The starting design is an antibody Fv modelled against a bacterial BrnT family toxin.

Target: MWLDLSQSEGFEWDEGNQAKSLEKHGITQLETEESFFNFYIVFPDQRHSQTEKRFGMYGQTQAGKLLFVAFTIRTRRIRIISARPANKKERKTYEETYKKAA

Starting design: VH: QVQLVQSGAELKKPGSSVKVSCKASGYIFIGNSLNWVKQAPGQGLEWIGRIGPNAGLTHYNQDFKDKATLTVDKSTNTAYMELSSLRSEDTAVYYCARSKNYSFADWGQGTLVTVSS VL: DIQMTQSPSTLSASVGDRVTITCKASENVGNRLSWYQQKPGKAPKLLIYGASTLQTGVPSRFSGSGSGTDFTLTISSLQPDDFATYYCGQSYSSTPTFGQGTKVEVK

This is the structural model for those sequences.
């Protein structure tokens, strides 16, 4: 855990991101937000921008749907870049880490 | 078996504060959010807010955002709710509850907070 | 916030009766509706989640049905242990809300 989300004041949604994940992947804003309240794994993502730090996260909904979430922090708020269902490799990583936290 | 064990009853004067604890066992504490629910005497249930123990991220019912503060101590698997500026209408039983499957699956035994002059 | 309206507020029944309690949401909550039982001096206890899924350890005489805005809790044959207050609650939105409760009491 190299990112402390406890300083976050909530989520940032606007026209630039509010419908993107629903349209592309069928993942709602509420599903994305709730995944931050359960067990998650967060990591830096340096592949997309040098001007703004990006992070990846594996987290799950209350129904157990595992997501990959790309996000950034702006003005102490979590801005979602995208959310999609996790693939098989990502799920394995999440499950192994979760068992170690047990 | 999941258990949520809350701190004991409190008798408080108006204007003071109180901090209620909820110690969790029987599941992975950082795995699920913990919620707080108010039940005033003879009344129904009112959700106060939740905290994600992994990040400490909170979300409050807007009616309580200036009243309640939620925190966790991951080292002791304990959640806390602090109520500030107590008034008589804050007299209630307060429950902690674990979220699972879009429901409150496990509940603490409740903590009575009585506010009287 | 999503308003949850239960009916009736109070219900008088005898052991053996079929009991039906309804819950109406002001907005579509899908199946993210739960039923809770509460006895005096005790915490609420989860009975049904996902509108119709029975929580582990809950007797099969309890059942739930409905989706969207209209939901029903049914007790097929009321037992002495079932005299209590029942609440519905939604966790569809980011702010969970509860119905006002239905007290099931001895006729």
């Amino acid at each position: 855990m190299w990112l402390d989300l406890s300083q976050s004041e909530g989520f940032e949604w606007d026209e630039g991101n509010q419908a993107k994940s629903l349209e592309k992947h069928g993942i709602t804003q509420l599903e994305t937000e709730e995944s931050f309240f359960n067990f998650y794994i967060v990591f830096p993502d340096q592949r997309h921008s040098q001007t703004e730090k990006r992070f990846g996260m594996y987290g799950q909904t209350q129904a157990g749907k595992l997501l990959f979430v790309a996000f950034t922090i702006r003005t102490r708020r979590i801005r979602i870049i995208s959310a999609r269902p996790a693939n098989k490799k990502e799920r394995k990583t999440y499950e192994e880490t979760y068992k170690k936290a047990a | 078996q999941v258990q949520l064990v809350q701190s004991g009853a409190e008798l408080k004067k108006p204007g003071s504060s109180v901090k209620v604890s909820c110690k969790a066992s029987g599941y992975i504490f950082i795995g699920n959010s913990l919620n707080w629910v108010k039940q005033a005497p003879g009344q129904g249930l009112e959700w106060i807010g939740r905290i994600g123990p992994n990040a400490g991220l909170t979300h409050y019912n807007q009616d309580f955002k200036d009243k309640a503060t939620l925190t966790v101590d991951k080292s002791t698997n304990t959640a806390y709710m602090e109520l500030s500026s107590l008034r008589s209408e804050d007299t209630a039983v307060y429950y902690c509850a674990r979220s699972k499957n879009y429901s409150f699956a496990d509940w603490g035994q409740g903590t009575l907070v009585t506010v009287s002059s | 916030d999503i308003q949850m309206t239960q009916s009736p507020s109070t219900l008088s029944a005898s052991v053996g009766d079929r009991v039906t309690i309804t819950c109406k949401a002001s907005e579509n909550v899908g199946n993210r509706l739960s039923w809770y039982q509460q006895k005096p001096g005790k915490a609420p206890k989860l009975l049904i989640y996902g509108a119709s899924t029975l929580q582990t350890g809950v007797p099969s005489r309890f059942s739930g049905s409905g989706s969207g805005t209209d939901f029903t809790l049914t007790i097929s044959s009321l037992q002495p242990d079932d005299f209590a207050t029942y609440y519905c609650g939604q966790s569809y939105s980011s702010t969970p809300t509860f119905g006002q409760g239905t007290k099931v009491e001895v006729k």

Binder residues carry H: or L: for the heavy or light chain, target residues carry no prefix, and numbering is sequential along each chain rather than by an antibody scheme. All structures and effects here are computed predictions, judged at the interface, and none is measured.

The heavy chain makes the main contacts. CDR-H1 lies against the loop residue F39 and the C-terminal Y98 and A102. CDR-H2 covers F11, F37 and Y40, while H:S33 also leans on F37. CDR-H3 reaches the helical E34 and the loop at Q62 and A63. Each design is compared with the best so far, called the reference.

We begin in CDR-H2 with H:L57F, replacing a leucine that rests on F11 and F37. With this substitution, the binder is predicted to grip the target worse. The phenylalanine meets L5, S8, F36, F37 and I78 but leaves F11. A rigid ring may fit this hydrophobic patch less comfortably than leucine, despite its wider reach.

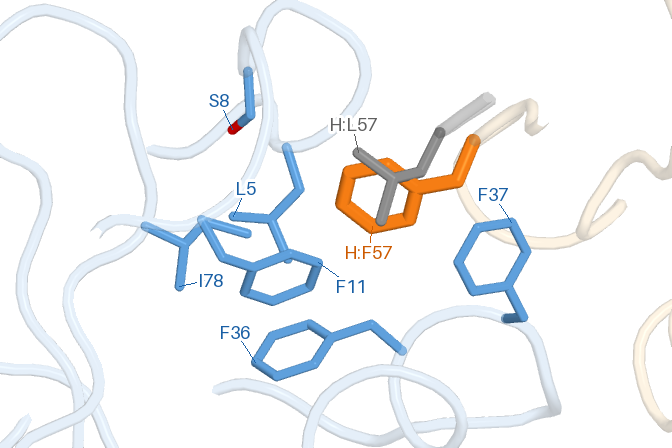
H:L57F beside F11, F36, F37 and I78, with the old side chain gray, the new one orange and target residues blue. Each close-up shows one of several predicted models, with close polar atoms joined by dashes; the description keeps to bonds found in a majority of the models.

In the same loop, H:A55S changes an alanine that touches Y40 and shares a backbone hydrogen bond with S6. The variant is expected to bind far more strongly and becomes the reference. The backbone bond moves to L5, the serine contacts L5 and Y40 and hydrogen-bonds to the F36 backbone, and H:N54 gains contact with F39. The benefit may come from how the whole loop settles, more than from any single bond.

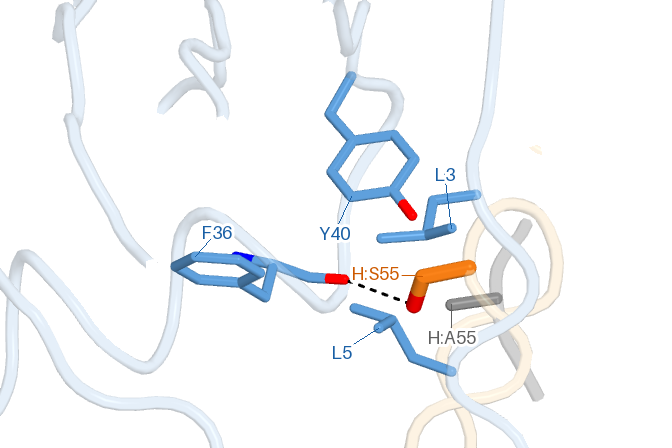
H:A55S with L5, F36 and Y40.

H:S55A/H:K100Y/H:N101D reverses that substitution and alters two CDR-H3 residues that only graze Q62. In this binder, the combination sharply reduces predicted binding. H:D101 gains a backbone bond with Q62, but the bond to F36 disappears, H:N54 leaves F39 and H:L57 leaves L5. The reversal plausibly contributes, though the CDR-H3 changes may too.

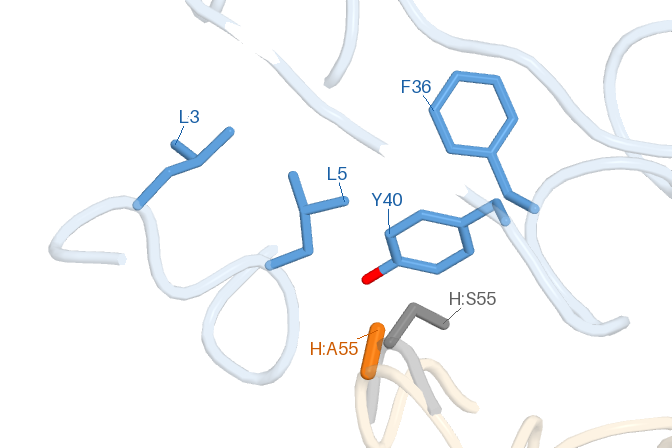
H:S55A with L5, F36 and Y40.

In CDR-H1, H:I28F replaces an isoleucine lying against Y98 and A102. Following this substitution, the binder is expected to hold the target more tightly, and the design becomes the reference. The ring keeps those contacts and adds F39 and A101, probably because it is large enough to span the nonpolar surface between the target's loop and C-terminal helix.

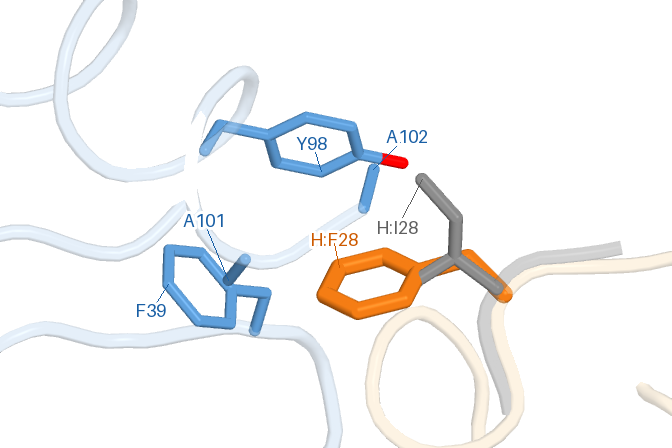
H:I28F with F39, Y98, A101 and A102.

H:F28P exchanges that ring, with its contacts from F39 to A102, for proline. When you put it into the binder, predicted affinity falls. Proline retains only Y98 and A102, and although H:I30 picks up A101, the shorter reach likely leaves this surface less well covered.

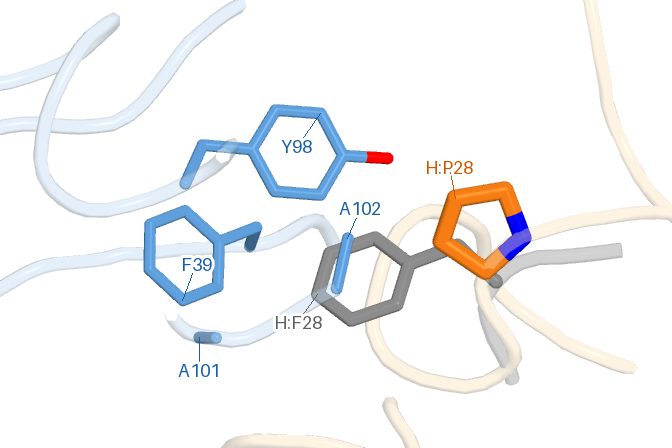
H:F28P with F39, Y98, A101 and A102.

H:K100S shortens a CDR-H3 lysine that brushes Q62. With it, the modelled grip is about the same, so the reference stands. Serine is equally peripheral, suggesting that the lysine's length and charge add little.

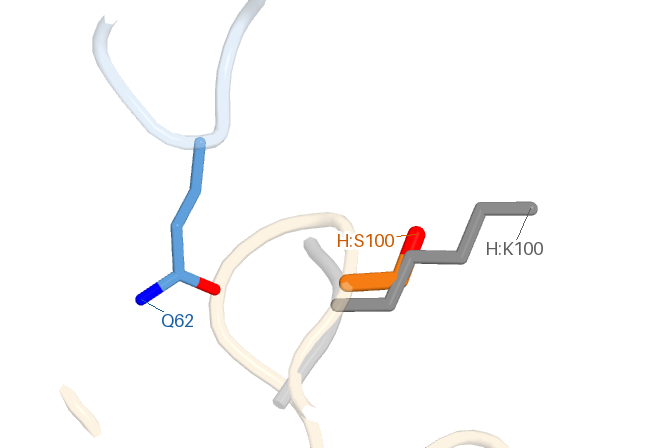
H:K100S near Q62.

In CDR-L1, L:R32K replaces an arginine in marginal contact with E34. The variant is predicted to bind about as strongly, and is not kept. Lysine has no steady target contact, but there was probably little to lose.

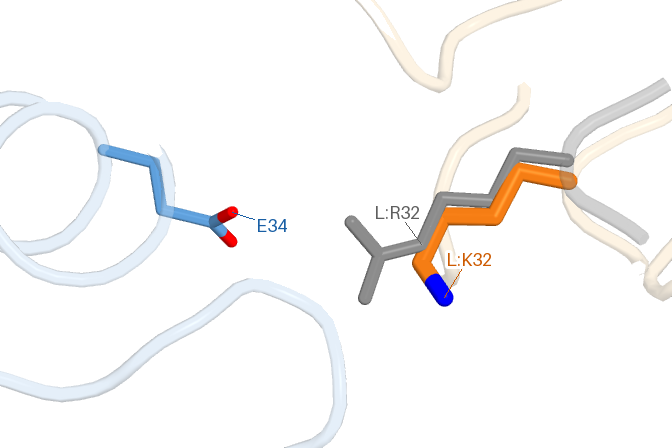
L:R32K near E34.

L:S94F enlarges a CDR-L3 serine that just reaches L30. In this binder, it reduces predicted binding. The ring settles against L30 and E33, so added contact does not explain the result. One possibility is that a bulky nonpolar group is unwelcome beside the charged glutamate.

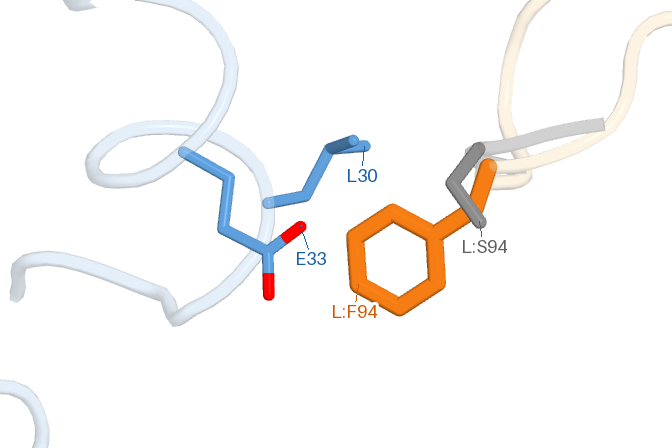
L:S94F with L30 and E33.

H:F28N/H:N101L/H:Y102S replaces the ring over F39 and Y98, an asparagine grazing Q62, and a tyrosine that contacts and hydrogen-bonds to E34 and Q62 and touches A63. Following these substitutions, the binder is expected to bind far less tightly. H:N28 reaches only Y98, while H:L101 and H:S102 make backbone bonds with Q62. H:S33 gains hydrogen bonds and L:R32 forms a salt bridge with E34, but these apparently cannot offset the lost packing. No single substitution can be assigned the loss.

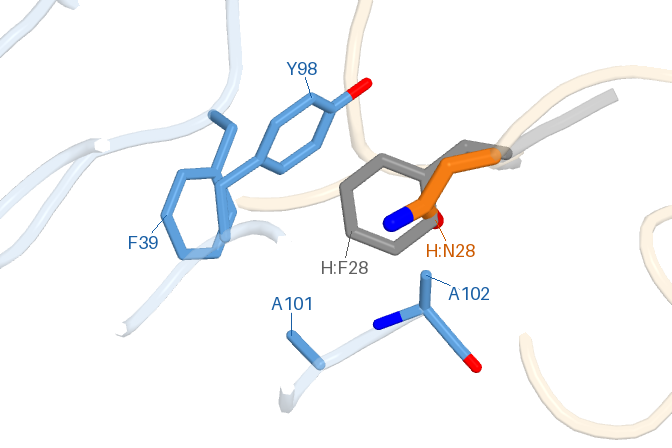
H:F28N with F39, Y98, A101 and A102.

H:L57M/H:K100L/H:N101P changes the leucine now nestled among L5, F11, F36, F37 and I78, plus two residues at the fringe of Q62. When you put these in, predicted affinity falls steeply. The complex cannot be modelled with confidence, so there are no reliable contacts to explain why.

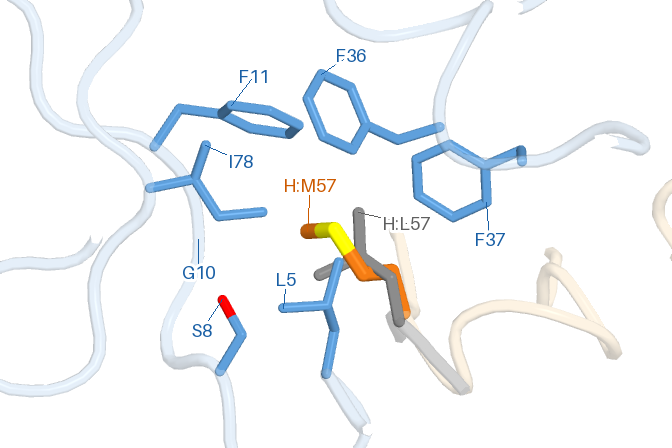
H:L57M with L5, F11, F36, F37 and I78.

In CDR-H1, H:I30T replaces an isoleucine that both lies on F39 and bonds to it backbone to backbone. With threonine, the binder is predicted to grip worse. The backbone bond survives and H:S55 gains one with S6, but the packing on F39 is gone. The aromatic ring probably prefers a larger, fully nonpolar neighbour.

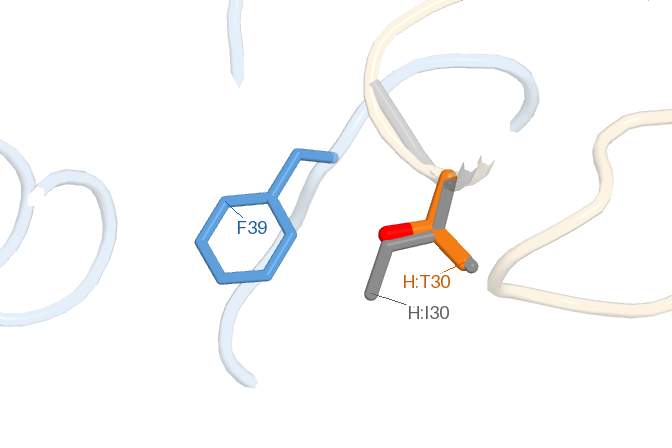
H:I30T beside F39.

H:S55G removes the side chain that touches Y40 and bonds to the F36 backbone. The variant is expected to bind about as strongly, and serine stays. Glycine makes backbone bonds with both L5 and S6, while H:N54 loses F39. The hydroxyl is therefore dispensable, and serine and glycine may each let the loop sit better than alanine does.

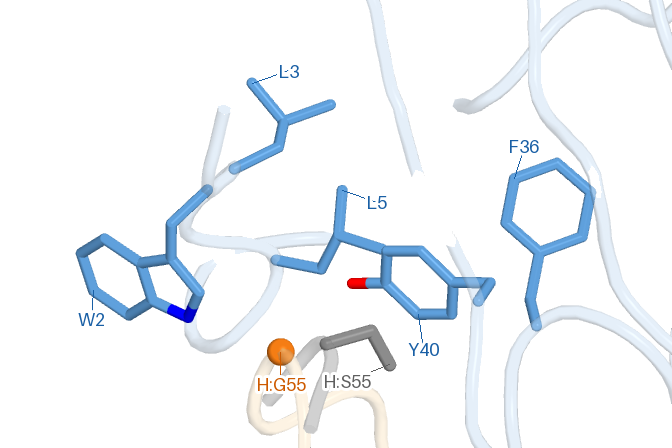
H:S55G with L5, F36 and Y40.

H:G31H/H:N54A/H:Y102S alters a glycine backbone-bonded to F39, an asparagine that contacts F39 and Y40 and bonds to the Y40 backbone, and the tyrosine spanning E34, Q62 and A63. In this binder, the set greatly reduces predicted binding. Histidine contacts F39, Y98 and A102, but H:F28 loses F39 and Y98, suggesting competition for the same surface. H:A54 and H:S102 keep only faint contacts, and a salt bridge from L:R32 to E34 does not rescue the design. Any of the substitutions could contribute.

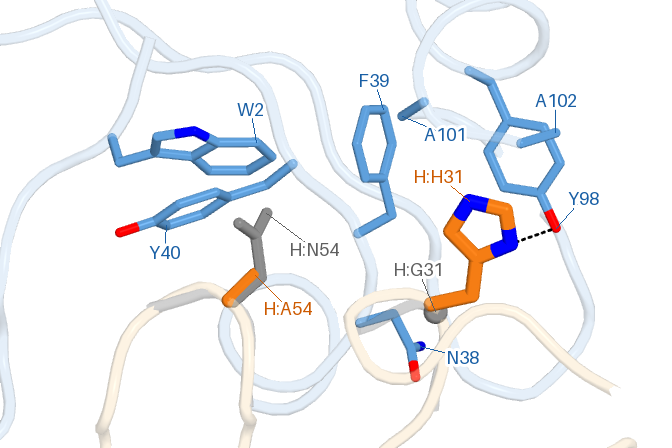
H:G31H and H:N54A with F39, Y40, Y98 and A102.

H:N54Q/H:S99G/H:Y102T changes the same asparagine on F39 and Y40, a serine grazing Q62, and the tyrosine bonded to E34 and Q62. Following these substitutions, the binder is expected to bind more tightly, making this the reference. Glutamine preserves the asparagine's contacts, and glycine remains peripheral. Threonine gives up E34 but lies against Q62 and A63, and both it and H:N101 make backbone bonds with Q62. H:S33 gains a bond with N38, and the H:S55 backbone switches from L5 to S6. CDR-H3 may now sit more snugly, but the credit belongs to the set.

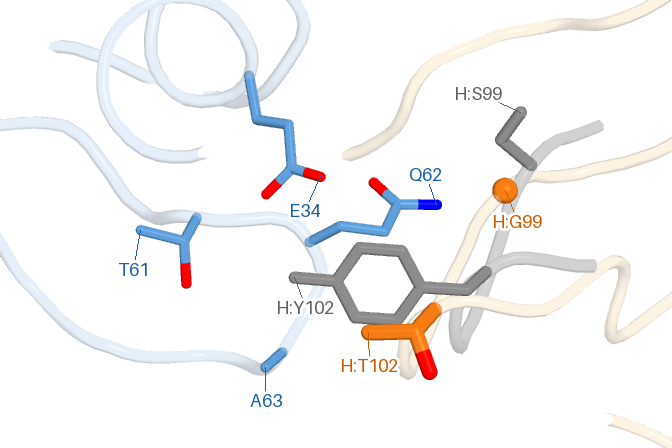
H:Y102T and H:S99G with E34, Q62 and A63.

H:S103T/L:Y92G/L:S93R changes a CDR-H3 residue skimming Q62 and two CDR-L3 residues skimming L30. When you put these in, predicted affinity roughly holds, and the reference is unchanged. All remain marginal, which likely explains the tolerance of such different sizes and charges.

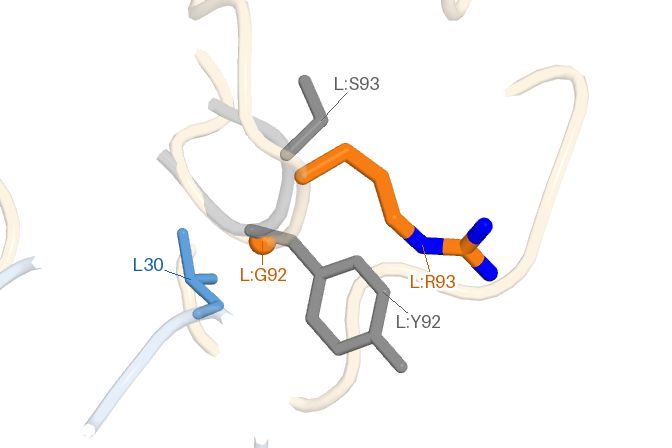
L:Y92G and L:S93R near L30.

L:S94T adds a methyl group to the serine at the edge of L30. With it, the predicted grip is about the same, so it is not carried forward. Threonine only brushes L30 and E33, and is perhaps small and polar enough to avoid the cost of phenylalanine.

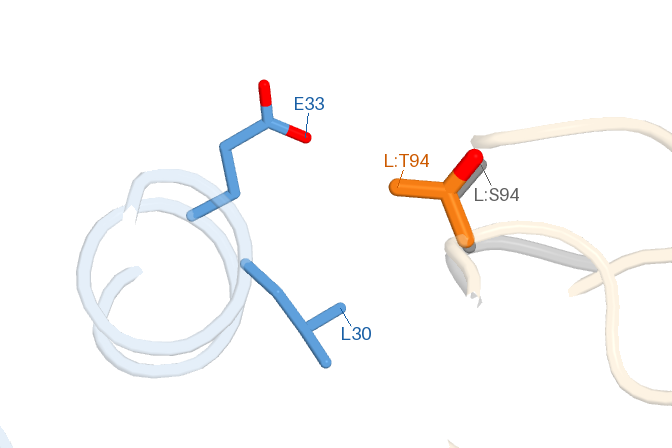
L:S94T near L30 and E33.

The best design overall carries H:I28F/H:N54Q/H:A55S/H:S99G/H:Y102T. Its interface is modelled with confidence, and it is predicted to bind far better than the start.

Final design: VH: QVQLVQSGAELKKPGSSVKVSCKASGYFFIGNSLNWVKQAPGQGLEWIGRIGPQSGLTHYNQDFKDKATLTVDKSTNTAYMELSSLRSEDTAVYYCARGKNTSFADWGQGTLVTVSS VL: DIQMTQSPSTLSASVGDRVTITCKASENVGNRLSWYQQKPGKAPKLLIYGASTLQTGVPSRFSGSGSGTDFTLTISSLQPDDFATYYCGQSYSSTPTFGQGTKVEVK

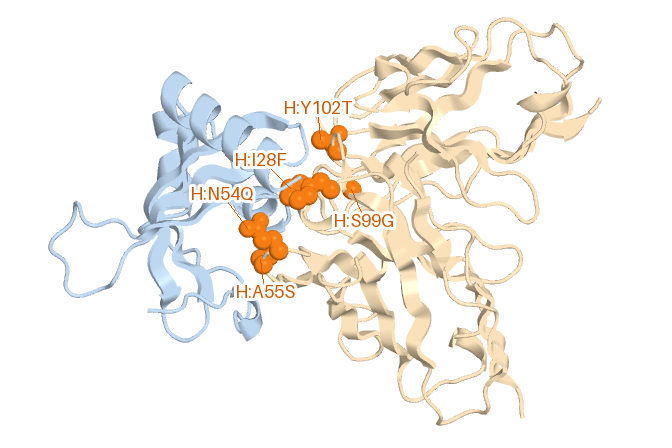
The final complex, with the target pale blue, the binder pale orange and the side chains that differ from the start as orange spheres.

For this target, the predictions favor heavy-chain loops that cover its nonpolar side chains and hydrogen-bond to its backbone. In CDR-H1, they favor phenylalanine at H:28 across F39 and Y98, and isoleucine at H:30 on F39. In CDR-H2, they favor an amide at H:54 for the Y40 backbone, serine or glycine at H:55, and leucine at H:57 against F36, F37 and I78. H:R50 and H:H59 also cover F37, but were never varied. In CDR-H3, threonine at H:102 suits Q62 and A63, at least alongside H:Q54 and H:G99. The light chain contributes mainly a salt bridge from L:R32 to E34 in the final model.

The predictions disfavor shrinking H:28, making H:30 polar, alanine at H:55, and phenylalanine at H:57 or L:94. Bulk at H:31 and serine at H:102 are suspect too, though seen only in combinations. Extra contact alone is no guarantee: it appears to help when the side chain fits the surface and leaves its neighbours' contacts intact.